# Substitutions in an antibody Fv against an IS3/IS911 family transposase

Target, an IS3/IS911 family transposase, possibly a single domain: MPRSYDKNFKAMIVNLIVNEKHSTIATANQFDIPLKTLEKWITAYNKDHNVFDEDYLSKEQQIIELKKRNSKLEKDNEILKKTITLLAKKE

Starting Fv (numbered sequentially along each chain, with H: for heavy, L: for light and no prefix for the target): VH: QVQLQQSGAELVKPGASVKLSCKASGYTVTSSYMHWVKQRPGQGLEWIGEIDTSDGITNYNQIFEGKATLTVDKSSTTAYLQLSSLTSEDSAVYYCAREYDYSGYLAYWGQGTSVTVSS VL: DIVMTQSPSSLTVTAGEKVTMTCKSSQSLLSKYDNINYLTWYQQIPGQPPKLLIYWASNRYSGVPDRFTGSGSGTDFTLTISSVQAEDLAVYYCQNSDGDTDTFGVGTKLELK

Predicted structure:
């Protein structure tokens, strides 16, 4: 199975090391995480302790997500307009 | 067997911004770190930063903070490098490179995108 | 940050010669957890993107000829080409892939006499 890590898992692992003072090496071994990868998570956390929060995104990444949401809303609005037109025609 | 296809050459004016793309394709494109590397003419390789394609979390080389911004769009398997406030020092070839399965080594490289900043 | 120092800056050789180039890091790249040296070698042929040659100090990537050998540990690493071919004329870069920020050496240029 390809490796994939979510923010909640990363947050739990980093908390074990940074706040609960467990060994980085022992933690990487116990959870089968490449040591290089775990060190990248710690680097990101040390720069911004909110980095693994569910709603954290860089401003630029937020723009990408907002554009996707806006496109969906535009589609929904167009569907609603067509539905209103159909209902008006029945009258 | 991941293939990385980068966007075409850019000719831009000083002070502008440019956004380069790197589309991943091939068998089973999975999450990993995507890296970006700068190479000025006749010069060596300079690491810009990395982004986890799973969640968009980044690490930057400090000298590129404020200059470079990395983003991902998972739905299109595309990573982006944005360069701001362009100067002649930003004229270079920019490569994307992807780790083999979070390995830390860069197994897959794009063909490079040339950026030329001229008045 | 880890500083990567490559030497020599260039080599001029005759085809068929054995060549050796070095890469030194300012901090150990050996992980005691897995005994892996997180040092990578790349080859860049002029006009082409870099390509992966050796990963984790001594492992040849798929398709890399047997004449390329990576060795060393800790802070001192060596790339050896046992019998240089014309297609090996390139710049060779080492990179740390351990720690917070990846860094490249400045490269060693291999030229043919």
């Amino acid at each position: 199975m390809p490796r994939s890590y979510d923010k909640n898992f990363k947050a739990m692992i980093v908390n074990l090391i940074v706040n609960e003072k467990h060994s980085t090496i022992a933690t990487a071994n116990q959870f089968d995480i490449p040591l290089k990868t775990l060190e990248k998570w710690i680097t990101a956390y040390n720069k911004d302790h909110n980095v693994f929060d569910e709603d954290y995104l860089s401003k630029e990444q937020q723009i990408i997500e907002l554009k996707k949401r806006n496109s969906k809303l535009e589609k929904d609005n167009e569907i609603l307009k067509k539905t209103i037109t159909l209902l008006a025609k029945k009258e | 067997q991941v293939q990385l296809q980068q966007s075409g050459a850019e000719l831009v004016k000083p002070g502008a911004s440019v956004k380069l793309s790197c589309k991943a394709s091939g068998y089973t494109v999975t999450s990993s770190y995507m890296h970006w590397v700068k190479q000025r003419p006749g010069q060596g390789l300079e690491w810009i930063g990395e982004i986890d394609t799973s969640d968009g979390i980044t690490n930057y080389n400090q000298i590129f903070e404020g200059k470079a911004t990395l983003t991902v769009d998972k739905s299109s398997t595309t990573a982006y490098l944005q360069l701001s406030s362009l100067t002649s020092e930003d004229s270079a070839v920019y490569y994307c490179a992807r780790e083999y399965d979070y390995s830390g080594y860069l197994a897959y490289w794009g063909q490079g995108t040339s950026v030329t900043v001229s008045s | 940050d880890i500083v990567m120092t490559q030497s020599p800056s260039s080599l001029t050789v005759t085809a068929g010669e054995k060549v050796t180039m070095t890469c030194k890091s300012s901090q150990s790249l050996l992980s005691k957890y897995d005994n892996i040296n997180y040092l990578t070698w790349y080859q860049q042929i002029p006009g082409q993107p870099p390509k992966l040659l050796i990963y984790w100090a001594s492992n040849r990537y798929s398709g890399v000829p047997d004449r390329f050998t990576g060795s060393g540990s800790g802070t001192d690493f060596t790339l050896t080409i046992s019998s240089v071919q014309a297609e090996d004329l390139a710049v060779y870069y080492c990179q740390n892939s351990d720690g917070d920020t990846d860094t490249f050496g400045v490269g060693t240029k291999l030229e043919l006499k």

All structures and effects on binding were computational predictions, not measurements.

## Trial 1: H:Asp101Tyr and L:Tyr33Phe

When H:Asp101Tyr and L:Tyr33Phe were introduced into the starting design, predicted binding was greatly weakened. H:Asp101 had rested against Arg3, and L:Tyr33 against Ile25 and Asn29. Removing an acid beside an arginine may have been costly, but the variant could not be placed reliably, and neither substitution was tested alone.

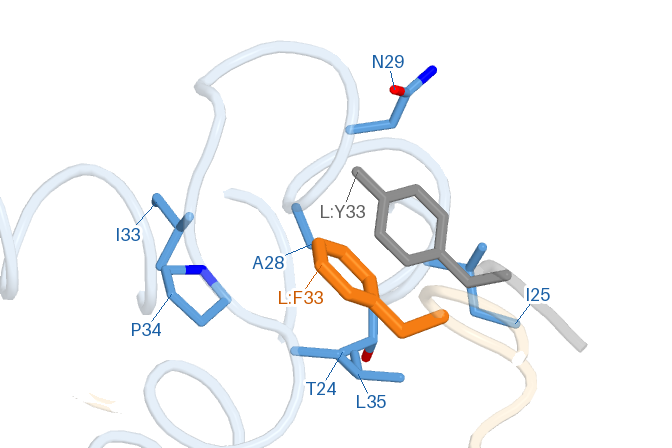
L:Tyr33Phe overlaid on the earlier pose near Ile25 and Asn29, with the old side chain gray, the new one orange and target residues blue. Only one of the repeated predictions is pictured each time, with dashes for its possible hydrogen bonds; the text follows the consensus of the predictions, so the two can differ.

## Trial 2: H:Tyr33Phe, H:Asp55Gly and H:Tyr102Asn

The variant carrying H:Tyr33Phe, H:Asp55Gly and H:Tyr102Asn was a much weaker predicted binder. H:Tyr33 had contacted Lys40, H:Asp55 had paired with Lys10, and H:Tyr102 had lain against Arg3 and Tyr5. A hydroxyl, a charge and a ring disappeared together, leaving no dependable model to interpret.

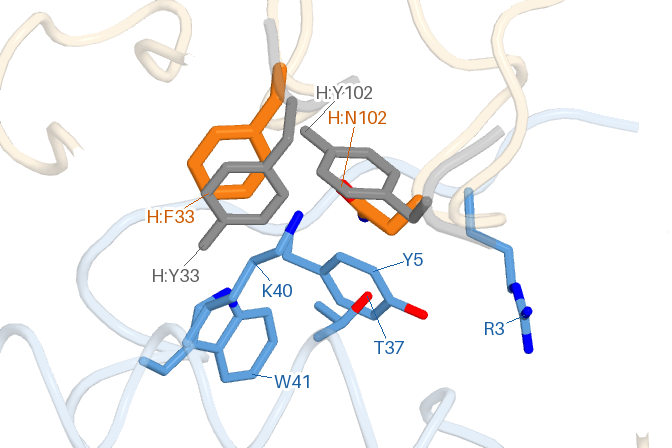
H:Tyr102Asn and H:Tyr33Phe with target Arg3, Tyr5, Thr37 and Lys40.

## Trial 3: H:Thr30Met, L:Tyr33Phe and L:Gly99Leu

After H:Thr30Met, L:Tyr33Phe and L:Gly99Leu, the Fv was expected to bind more loosely. H:Thr30 had touched Pro2, and the L:Gly99 backbone had hydrogen-bonded to Glu39. Leucine may have restricted that backbone, although the uncertain placement left the cause open.

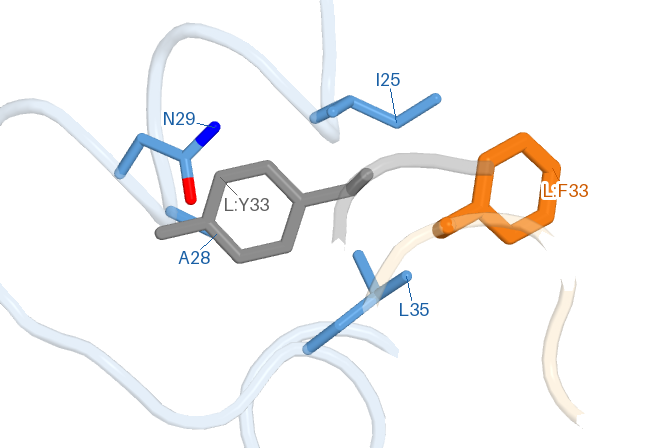
L:Tyr33Phe beside target Ile25 and Asn29.

## Trial 4: H:Ile57Trp

Grafting H:Ile57Trp onto the current lead, still the starting design, sharply loosened its predicted grip. The isoleucine, in CDR-H2, had nestled against Lys7, Val51 and Phe52. No convincing pose emerged for tryptophan, which was probably too bulky for this largely nonpolar patch.

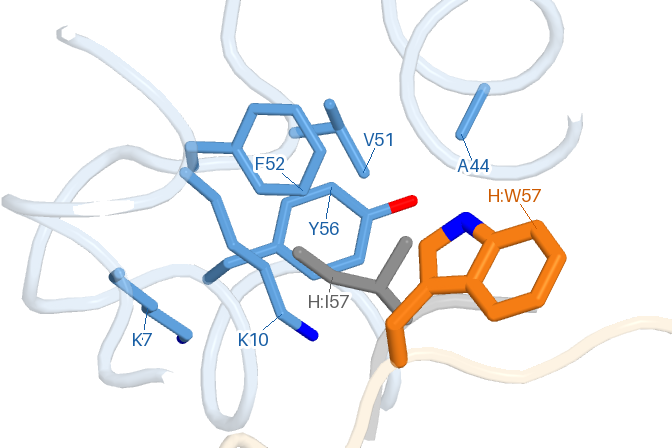
H:Ile57Trp among target Lys7, Val51 and Phe52.

## Trial 5: L:Tyr38Thr

The prediction placed L:Tyr38Thr about level with the current lead, and it was not kept. The CDR-L1 tyrosine had leaned on Lys36, whereas threonine made no lasting contact. Elsewhere, H:Asp101 gained a salt bridge to Arg3. Either the ring contributed little or the new bridge offset its loss.

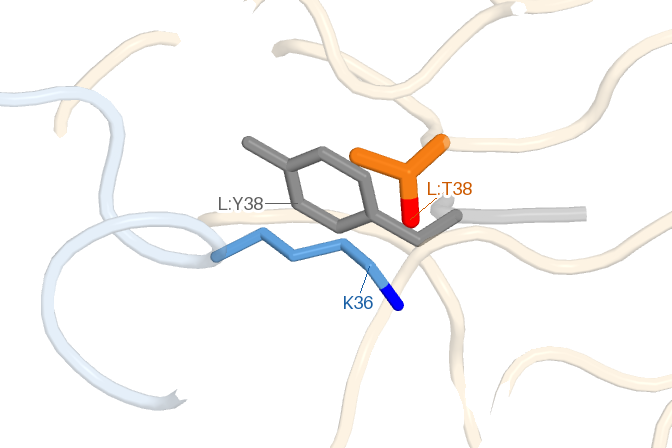
L:Tyr38Thr beside target Lys36.

## Trial 6: H:Ser54Gln, L:Tyr33Phe and L:Ser97Leu

When H:Ser54Gln, L:Tyr33Phe and L:Ser97Leu were introduced, predicted binding improved, and this variant became the current lead. Both serines had only grazed the target. The longer H:Gln54 hydrogen-bonded to Ser4 and the Tyr5 backbone and packed against Tyr5, while L:Leu97 bonded to Lys36 through its own backbone. L:Phe33 kept the contact with Ile25 but not Asn29.

A salt bridge formed between H:Asp101 and Arg3, and one between H:Asp73 and Lys68 disappeared. Better reach from CDR-H2 and CDR-L3 plausibly helped, but no single substitution could be credited.

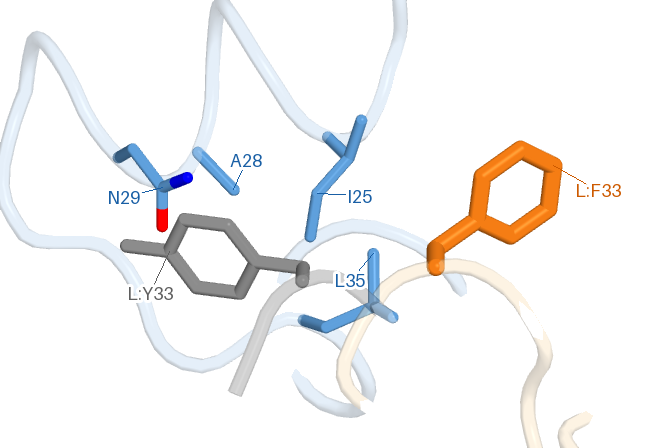
L:Tyr33Phe with target Ile25, Ala28, Asn29 and Leu35.

## Trial 7: H:Tyr33Val, H:Gln54Phe and H:Asn59Val

As a variant of the current lead, the Fv with H:Tyr33Val, H:Gln54Phe and H:Asn59Val was a far weaker predicted binder. It lacked the ring against Lys40, the glutamine that bonded to Ser4 and Tyr5, and the asparagine that bonded to the Lys40 backbone. Nonpolar side chains cannot replace such hydrogen bonds, though no trustworthy pose supported that explanation.

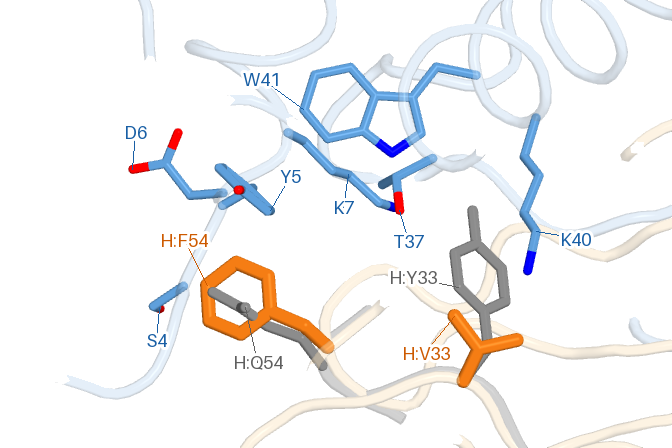
H:Gln54Phe and H:Tyr33Val overlaid on the earlier pose near target Ser4, Tyr5 and Lys40.

## Trial 8: H:His35Trp

After H:His35Trp, the Fv was expected to bind more tightly, and the substitution joined the current lead. Both residues at this CDR-H1 position merely brushed Lys40. L:Leu97 gained packing against Lys36, while H:Gln54 lost its packing against Tyr5 and H:Asp101 its salt bridge. These contacts did not explain the gain; the larger ring may have adjusted neighbouring loops.

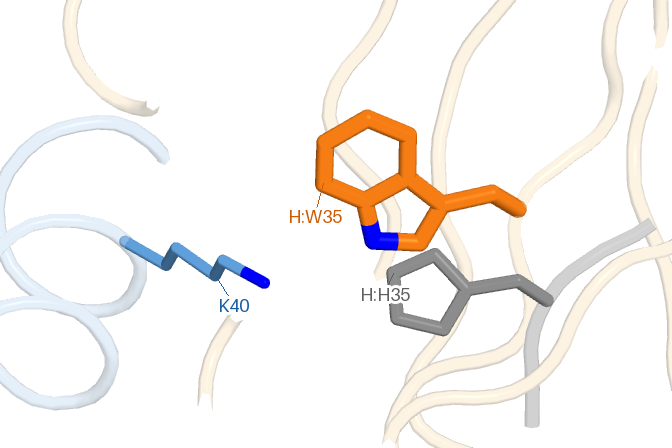
H:His35Trp near target Lys40.

## Trial 9: L:Leu97Trp

Grafting L:Leu97Trp onto the current lead greatly loosened its modelled grip. Tryptophan retained leucine's contact with Lys36 and added Pro34. However, H:Asn59 traded its Thr43 contact and Ala44 hydrogen bond for packing against Lys40, and H:Tyr102 lost its backbone bond to Thr37. Extra bulk in CDR-L3 apparently disturbed the seating of the heavy chain.

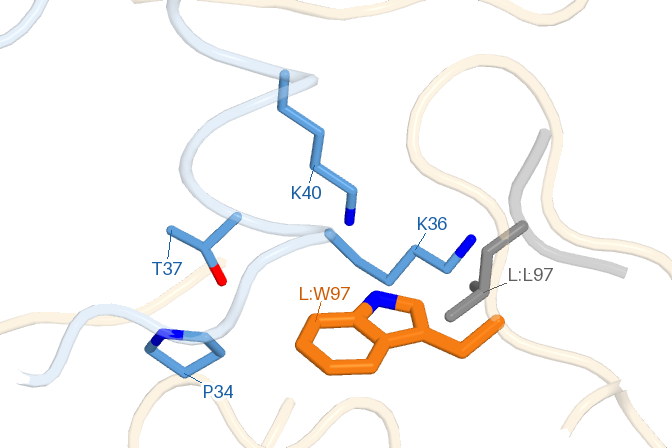
L:Leu97Trp with target Pro34, Lys36 and Thr37.

## Trial 10: H:Asp52Glu

The calculation placed H:Asp52Glu far below the current lead. Either acid formed a salt bridge with Lys10, but with glutamate, H:Thr30 left Pro2 and H:Gln54 lost its bond to the Tyr5 backbone. Accommodating the extra methylene probably displaced the surrounding contacts.

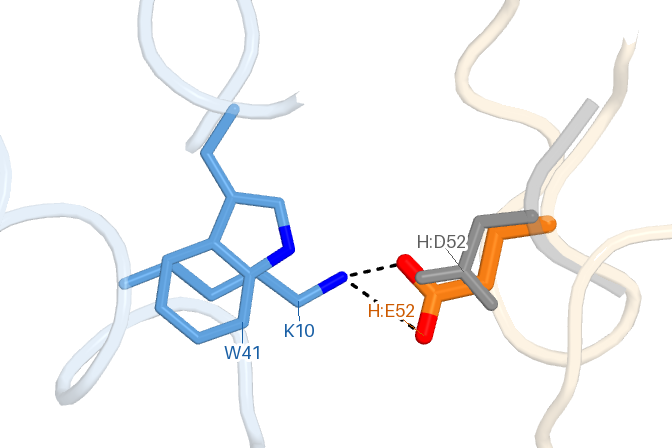
H:Asp52Glu with target Lys10 and Trp41.

## Trial 11: H:Tyr33Asn, H:Gln54Asp and L:Asp98Lys

When H:Tyr33Asn, H:Gln54Asp and L:Asp98Lys were introduced, predicted binding weakened. The Fv adopted a different pose. H:Asn33 met Ser4 rather than Lys40, H:Asp54 only skimmed Lys7 and Tyr56, and L:Lys98 paired with Asp32. The original L:Asp98 had paired with Lys36 while lying near the like-charged Glu39, so reversing its charge may have sacrificed an attraction along with a repulsion.

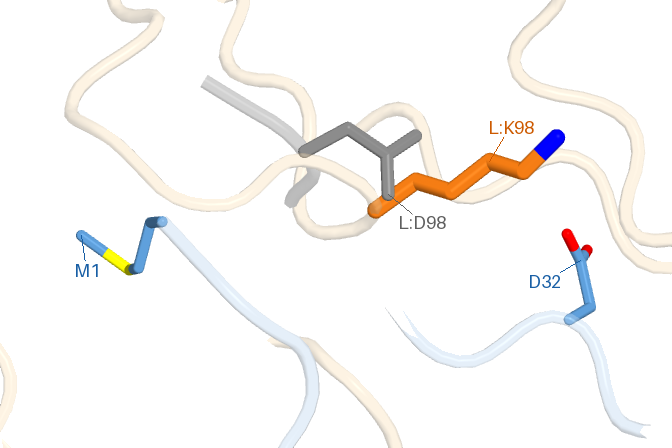
L:Asp98Lys near target Met1 and Asp32, with the earlier binder overlaid on the new pose.

## Trial 12: H:Asn59His and L:Ser31Arg

The variant with H:Asn59His and L:Ser31Arg was a much weaker computed binder. H:Asn59 had bonded to the backbone of Lys40 and Ala44 and touched Thr43, whereas L:Ser31 had scarcely reached Leu35. Histidine may have missed the amide's geometry, but without a reliable pose, the arginine could equally have been responsible.

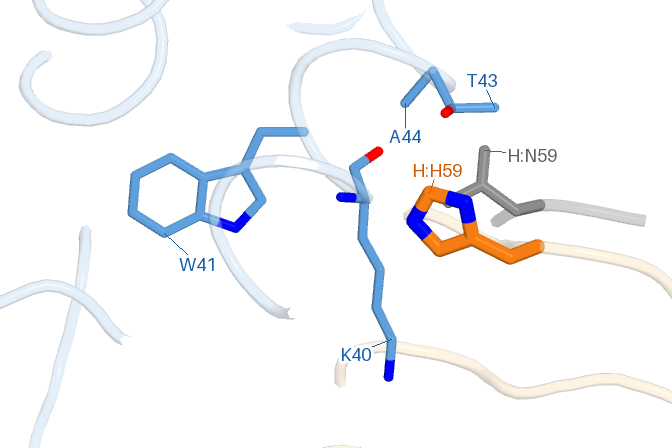
H:Asn59His with target Lys40, Thr43 and Ala44.

## Trial 13: H:Asp101Val

After H:Asp101Val, the Fv was predicted to bind far more loosely. The CDR-H3 aspartate had contacted Pro2 and Arg3 and hydrogen-bonded to the Arg3 backbone. Valine kept only the packing against Arg3, and H:Gln54 lost its bond to Tyr5. The carboxylate seemed to help hold the target's N-terminal loop in place.

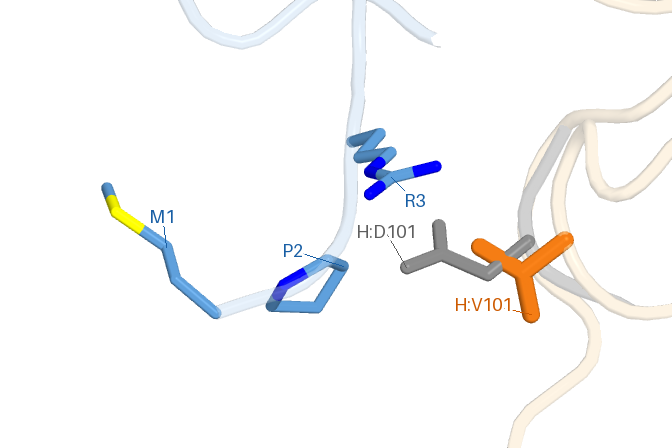
H:Asp101Val with target Met1, Pro2 and Arg3.

## Trial 14: H:Gln54Asn and L:Phe33Ser

Grafting H:Gln54Asn and L:Phe33Ser onto the current lead improved its predicted grip, and both were carried forward. The shorter amide kept the bond to the Tyr5 backbone but gave up Ser4, while serine still touched Ile25. With nothing visibly gained, the contacts left the improvement unexplained, though neither the Ser4 bond nor the ring appeared essential.

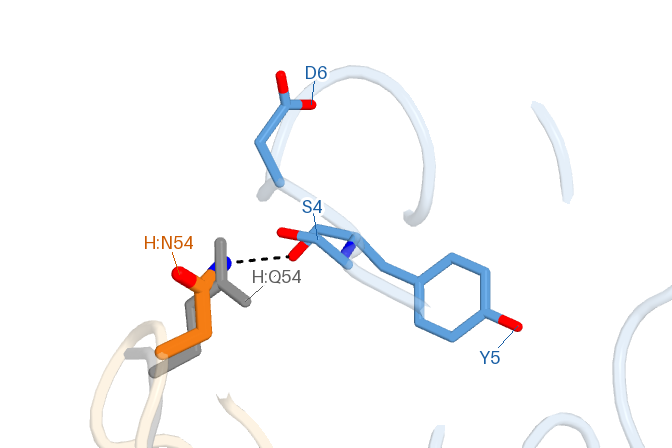
H:Gln54Asn with target Ser4, Tyr5 and Asp6.

## Trial 15: H:Asp101Phe

The prediction placed H:Asp101Phe far below the current lead. In that lead, aspartate made both a salt bridge to Arg3 and a hydrogen bond to its backbone. Phenylalanine touched only Pro2. H:Thr30 also left Pro2, and the bonds from H:Asn59 to Ala44 and H:Tyr102 to Thr37 disappeared, although H:Ser31 gained contact with Ser4. As with valine, hydrophobic packing seemed a poor replacement for the acid.

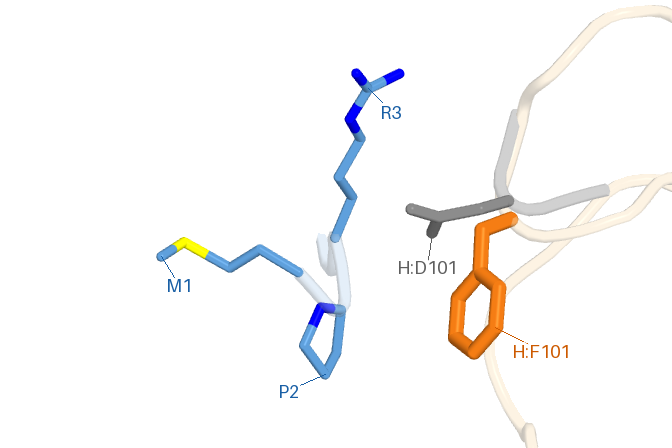
H:Asp101Phe with target Met1, Pro2 and Arg3.

## Trial 16: H:Asp52Pro

When H:Asp52Pro was introduced into the current lead, predicted binding was severely weakened. Proline removed the charge that paired with Lys10 and may also have distorted CDR-H2, but the modelled complex was too uncertain to tell.

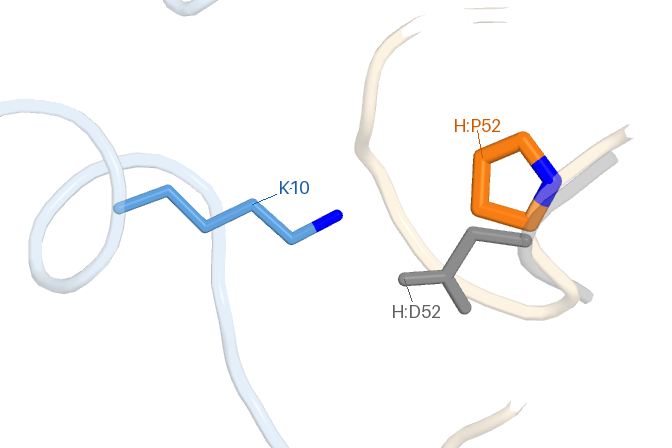
H:Asp52Pro overlaid on the earlier pose beside target Lys10.

## H:His35Trp, H:Ser54Asn, L:Tyr33Ser and L:Ser97Leu together

The best design came from trial 14 and carried these four net substitutions. Its interface was modelled with confidence, and it was predicted to bind far better than the starting Fv.

Final sequence: VH: QVQLQQSGAELVKPGASVKLSCKASGYTVTSSYMWWVKQRPGQGLEWIGEIDTNDGITNYNQIFEGKATLTVDKSSTTAYLQLSSLTSEDSAVYYCAREYDYSGYLAYWGQGTSVTVSS VL: DIVMTQSPSSLTVTAGEKVTMTCKSSQSLLSKSDNINYLTWYQQIPGQPPKLLIYWASNRYSGVPDRFTGSGSGTDFTLTISSVQAEDLAVYYCQNLDGDTDTFGVGTKLELK

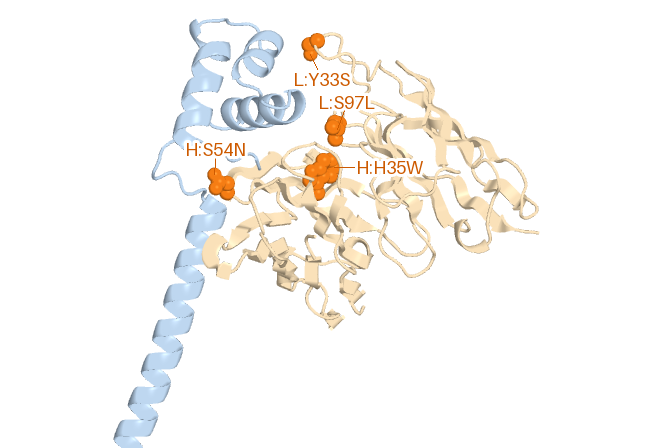
The whole final complex, with the target pale blue, the binder pale orange and side chains that differ from the start as orange spheres.

## What this target wanted from a binder

The predictions favored acids facing the target's basic residues: H:Asp101 at Arg3, H:Asp52 and H:Asp55 at Lys10, H:Glu50 and H:Glu99 at Lys40, and L:Asp98 at Lys36. The evidence was clearest for H:Asp101 and H:Asp52, where single substitutions were costly. The two glutamates were never varied, nor were the framework residues contacting Lys47, Glu60, Gln61 and Ile64.

Around those charges, the favored design used short amides, H:Asn54 and H:Asn59, to bond to the target backbone, and medium aliphatic side chains for packing, with H:Ile57 against Val51 and Phe52 and L:Leu97 against Lys36. It retained H:Tyr33 and H:Tyr102, though these were changed only in combinations. A small residue sufficed at L:33, and tryptophan was preferred to histidine at H:35.

The predictions argued against tryptophan at H:57 or L:97, hydrophobic replacements for H:Asp101, and either lengthening or removing the acid at H:52.